An arginine on one of the target's helices lies at the heart of this site, where the CDR3 loop of a nanobody meets it with a salt bridge, a backbone hydrogen bond and close packing. Our target is a J domain-containing protein from Oceanospirillaceae.

Here is the target sequence: MDYFEVLGVEKSASQDDIKKAYRRLASKLHPDRNKSEDAVERFQKIQESYDVISDPQKRKLYIEQEYTEVMNPKSFTKSYWNRVLNT

And here is the starting nanobody: QVQLQESGGGLVQAGGSLKLSCTASGLTDNIYWMGWFRQIARKKREFVASIRLGGDTTNYLDSVKGRFIISRDDAKNTLYLQMNSLKPEDTAVYYCAADDVPIPTTTENNYDYWGQGTQVTVSS

We number sequentially along each chain, not by an antibody scheme, which makes that arginine R42. Every structure, and every gain, loss or tie, is computed rather than measured. Each step tries a CDR3 mutation on the working design, the best one so far.

We begin with D100K. The binder's aspartate forms salt bridges with target R24 and K28, and its backbone hydrogen-bonds to R24. The prediction classes this mutant as affinity-reducing. The lysine only grazes L25 and K28, probably because we have set a positive charge against a positive patch.

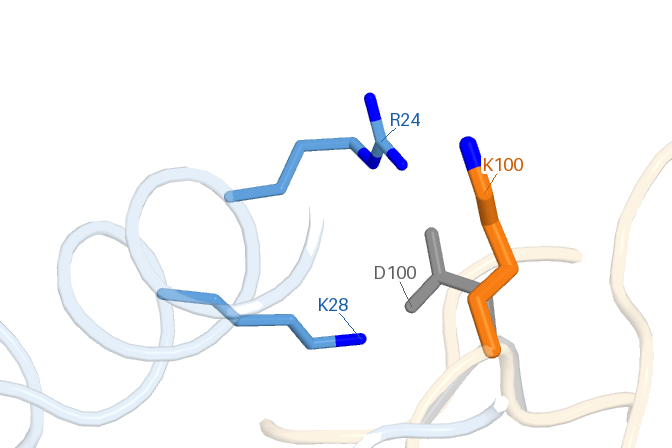
D100K, with the old side chain in gray, the new one in orange, and target R24 and K28 in blue. Only one of the repeated predictions is pictured each time, with dashes for its possible hydrogen bonds; some don't hold up in repeat predictions, and the text doesn't count them.

Next is T107R, where the threonine rests against target S36. Were the binder to take this on, we would expect essentially no change in binding, so the threonine stays. The arginine lies against target E37 and forms a salt bridge with it, perhaps gaining only enough to pay for ordering a long side chain.

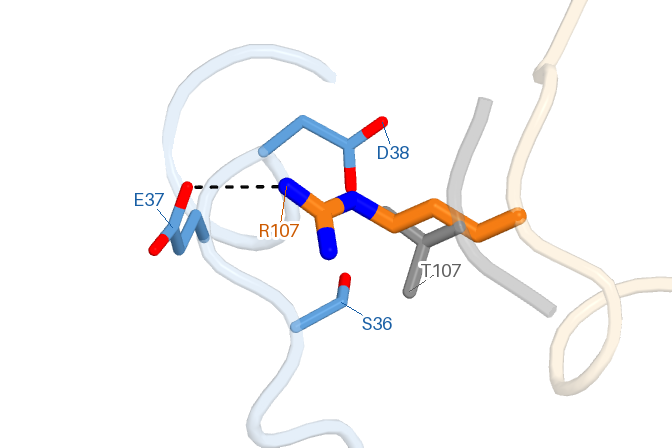
T107R beside target S36, E37 and D38.

P102L replaces a proline nestled against target V6 and L25. Next to the working design, this variant is predicted to bind far worse. It yields no reliable bound structure, so we can only guess that the loop needs proline's compact, rigid ring.

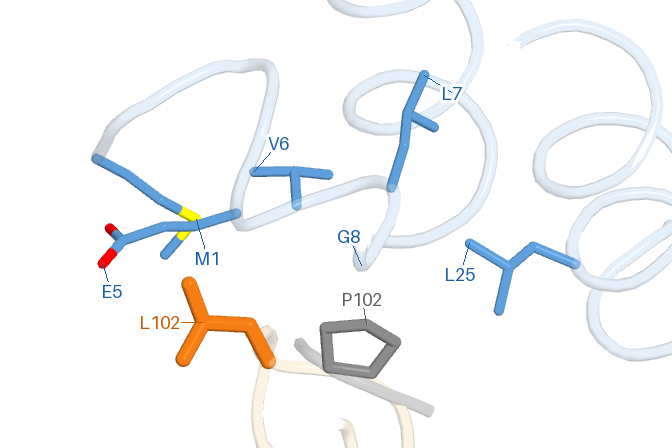
P102L among target M1, E5, V6, L7, G8 and L25.

Now take I103L. The isoleucine contacts target V6, R42 and K45, with a backbone hydrogen bond to R42. The computed verdict is affinity-enhancing, and L103 enters the working design. Leucine keeps the very same contacts, so they do not explain the gain. Moving the branch point away from the backbone may simply ease the fit.

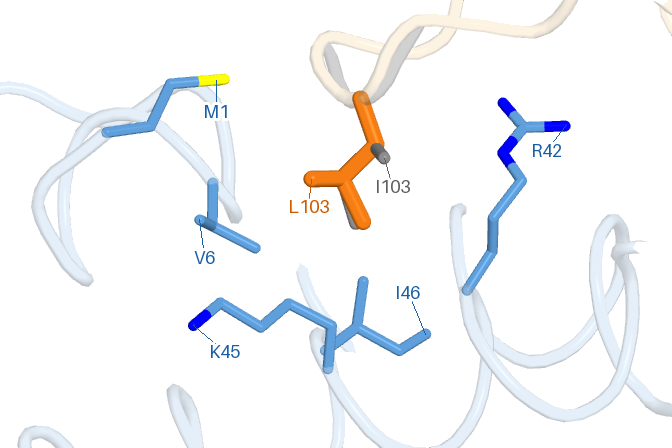
I103L with target M1, V6, R42, K45 and I46.

With that leucine next door, we return to P102L, again removing the proline that lies against target V6 and L25. Were the binder to adopt it, the predicted result would be a large loss of binding. Again no trustworthy pose emerges, which suggests that the need for proline holds with either neighbour.

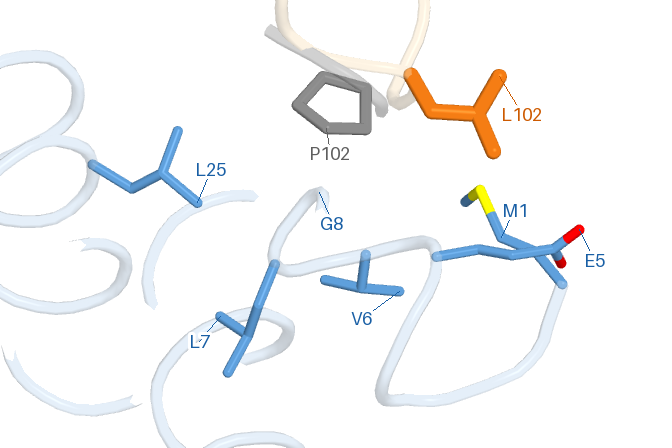
P102L in the L103 design, with target M1, E5, V6, L7, G8 and L25.

N110Y changes an asparagine that now hydrogen-bonds to target N34, S36, D38 and R42. Compared with the working design, the variant is modelled as binding worse. Tyrosine presses against target L29, N34, A39 and R42, and hydrogen-bonds to S36 and, through its backbone, K28. Binder T107 also gains a bond to D38. All this apparently fails to replace the asparagine's polar network.

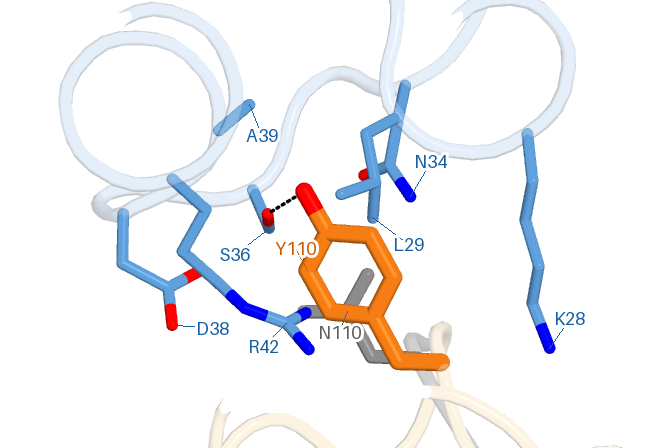
N110Y amid target K28, L29, N34, S36, D38, A39 and R42.

In D100L, the aspartate paired with target R24 and K28 becomes a hydrophobic residue. This mutant is computed to be affinity-reducing. The backbone bond to R24 survives, but the salt bridges go, as does the one from binder D99 to K28. Since neutral and positive replacements both suffer, the negative charge itself probably matters.

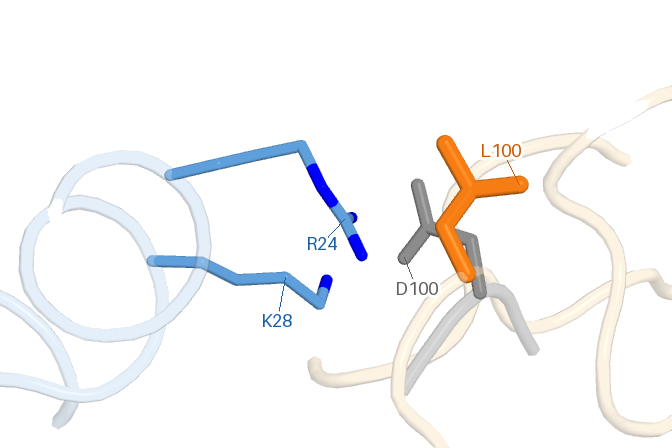
D100L facing target R24 and K28.

Consider P104G, at a proline that only brushes target M1 and R42. If the binder took this mutation, the expected result would be weaker binding. Glycine retains just a faint touch on R42. The contacts tell us little, though proline may be holding the loop in shape.

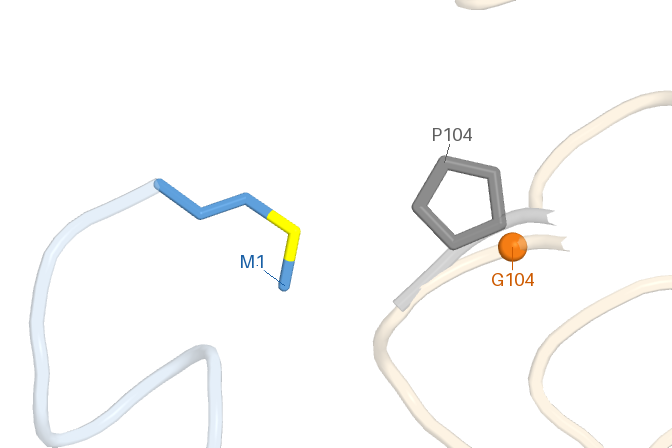
P104G near target M1.

N110K puts lysine in place of the asparagine bonded to target N34, S36, D38 and R42. Beside the working design, its predicted binding is worse. Lysine leans on N34 and R42 but hydrogen-bonds only to N34, while binder P102 picks up target G8. As with tyrosine, the broken network is the likely cost.

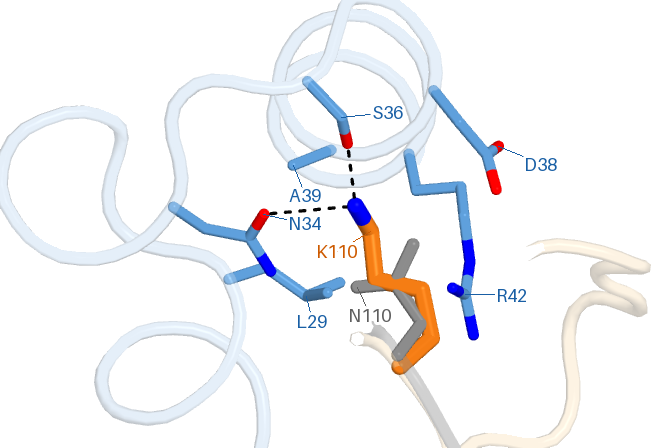
N110K with target L29, N34, S36, D38, A39 and R42.

We turn to D112M, at another aspartate that forms a salt bridge with target K28. The predicted classification is affinity-reducing. Methionine hardly reaches K28, and binder D99 loses its bridge there too. That lysine seems to want a charged partner at this position.

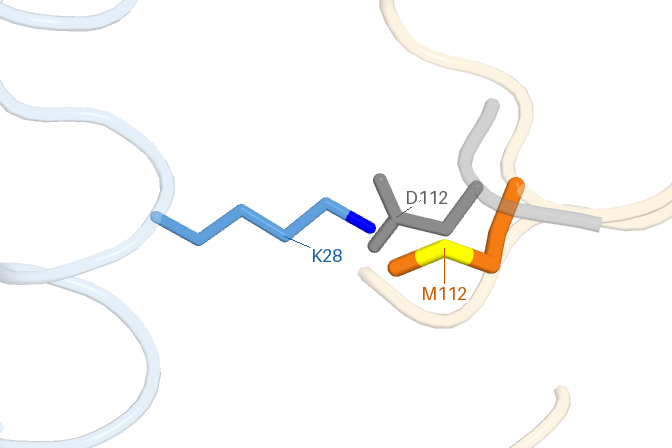
D112M opposite target K28.

T105Q lengthens a residue that hydrogen-bonds to target D38 and sits against R42. Were the binder to carry it, modelled binding would fall sharply. Glutamine finds no lasting contact. Binder P102 and P104 settle against target G8 and M1, but T107 lets go of target S36, and N110 loses its bond to target N34. Polarity alone seems insufficient without threonine's short reach.

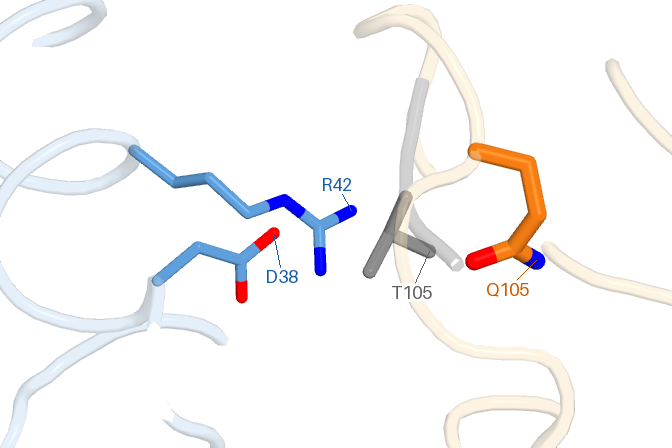
T105Q beside target D38 and R42.

D112W trades the aspartate paired with target K28 for a large aromatic. Against the working design, this variant is predicted to bind much worse. Tryptophan does lie against K28, but binder D99 and V101 lose their hold on that lysine. Bulk probably compounds the loss of charge.

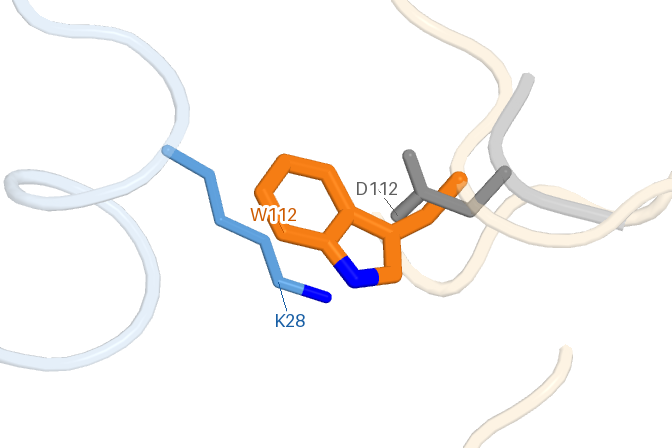
D112W with target K28.

Now T107I, at the threonine resting on target S36. This mutant is classed as affinity-enhancing in the prediction, and I107 joins L103 in the working design. Isoleucine spreads across target S36, E37 and D38, although binder D99 gives up its bridge to K28, and N110 its bond to R42. A compact nonpolar side chain may cover this target loop better than threonine or arginine does.

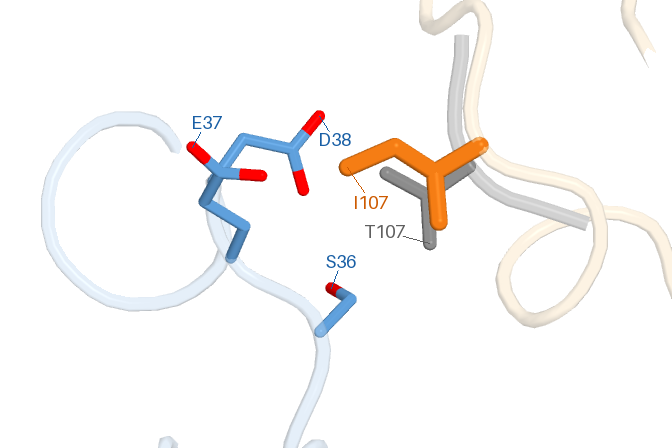
T107I along target S36, E37 and D38.

V101Y enlarges a valine tucked against target L25, K28 and L29. Were we to make this change, we would expect a severe loss of binding. The binder cannot be placed with confidence, plausibly because the ring outgrows the space that valine fills.

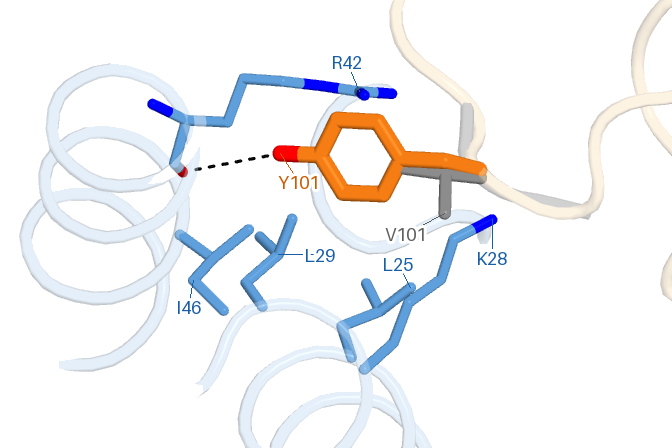
V101Y among target L25, K28, L29, R42 and I46.

L103W replaces the leucine that touches target V6, R42 and K45 and bonds to R42 through its backbone. Next to the working design, its computed binding is far worse. We have no dependable pose to inspect, but a space that accepts isoleucine and leucine may well be too tight for tryptophan.

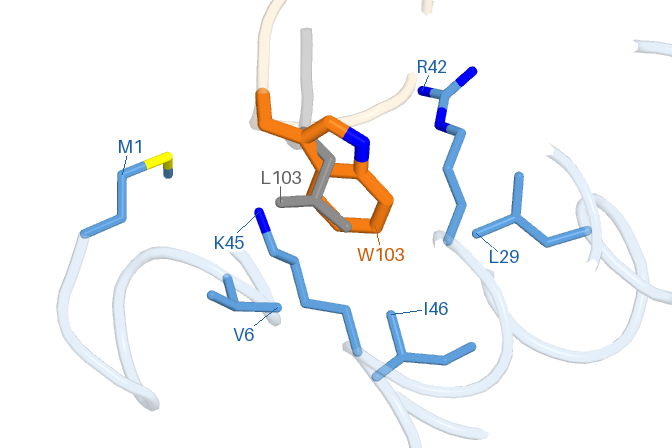
L103W with target M1, V6, L29, R42, K45 and I46.

P104W alters the proline that skims target M1 and R42. The prediction is strongly affinity-reducing. Tryptophan makes no stable contact, even though binder V101 and N110 regain theirs with R42. Taken with glycine, this points to a role for proline in shaping the loop.

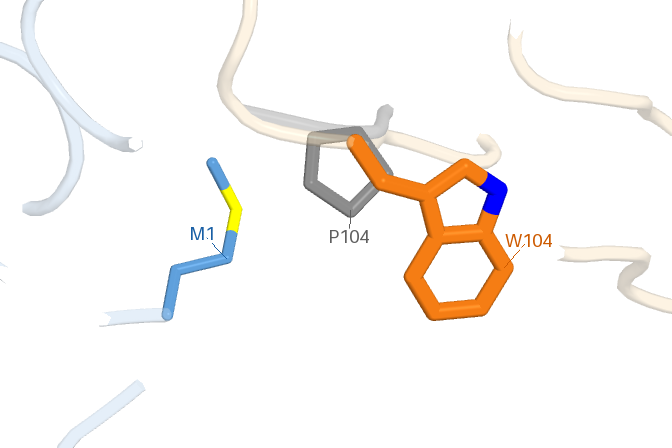
P104W near target M1.

The best design therefore carries I103L and T107I. It is predicted to bind far better than the starting nanobody, with moderate confidence in the modelled interface.

Here is its sequence: QVQLQESGGGLVQAGGSLKLSCTASGLTDNIYWMGWFRQIARKKREFVASIRLGGDTTNYLDSVKGRFIISRDDAKNTLYLQMNSLKPEDTAVYYCAADDVPLPTTIENNYDYWGQGTQVTVSS

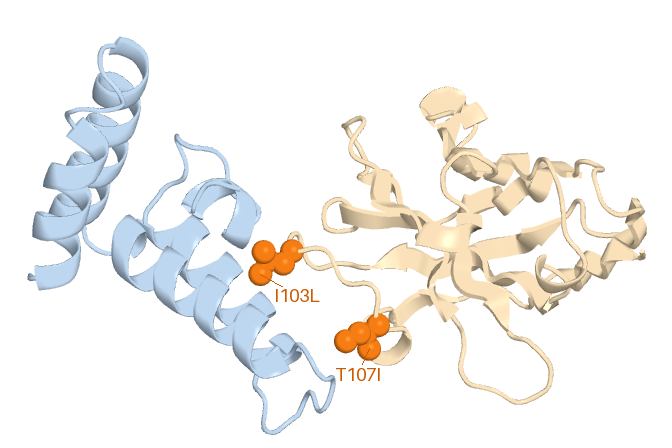
The whole final complex, with the target in pale blue, the binder in pale orange, and the I103L and T107I side chains as orange spheres.

So what does this target want? The predictions favor acidic side chains at binder positions 100, facing target R24 and K28, and 112, facing K28. They favor modestly sized hydrophobic residues, V101, P102 and L103, over the helical surface formed by target V6, L25, L29, R42 and K45. Around target N34 through R42, they favor the short hydrogen-bonding side chains of T105 and N110, with I107 lying along the target's loop. Binder P104 seems to serve by its shape, while Y32 in CDR1 holds target G8 but goes untested.

What the predictions would have us avoid is removing those negative charges, replacing either proline, lengthening the polar residues at 105 and 110, or putting large aromatics at 101 and 103.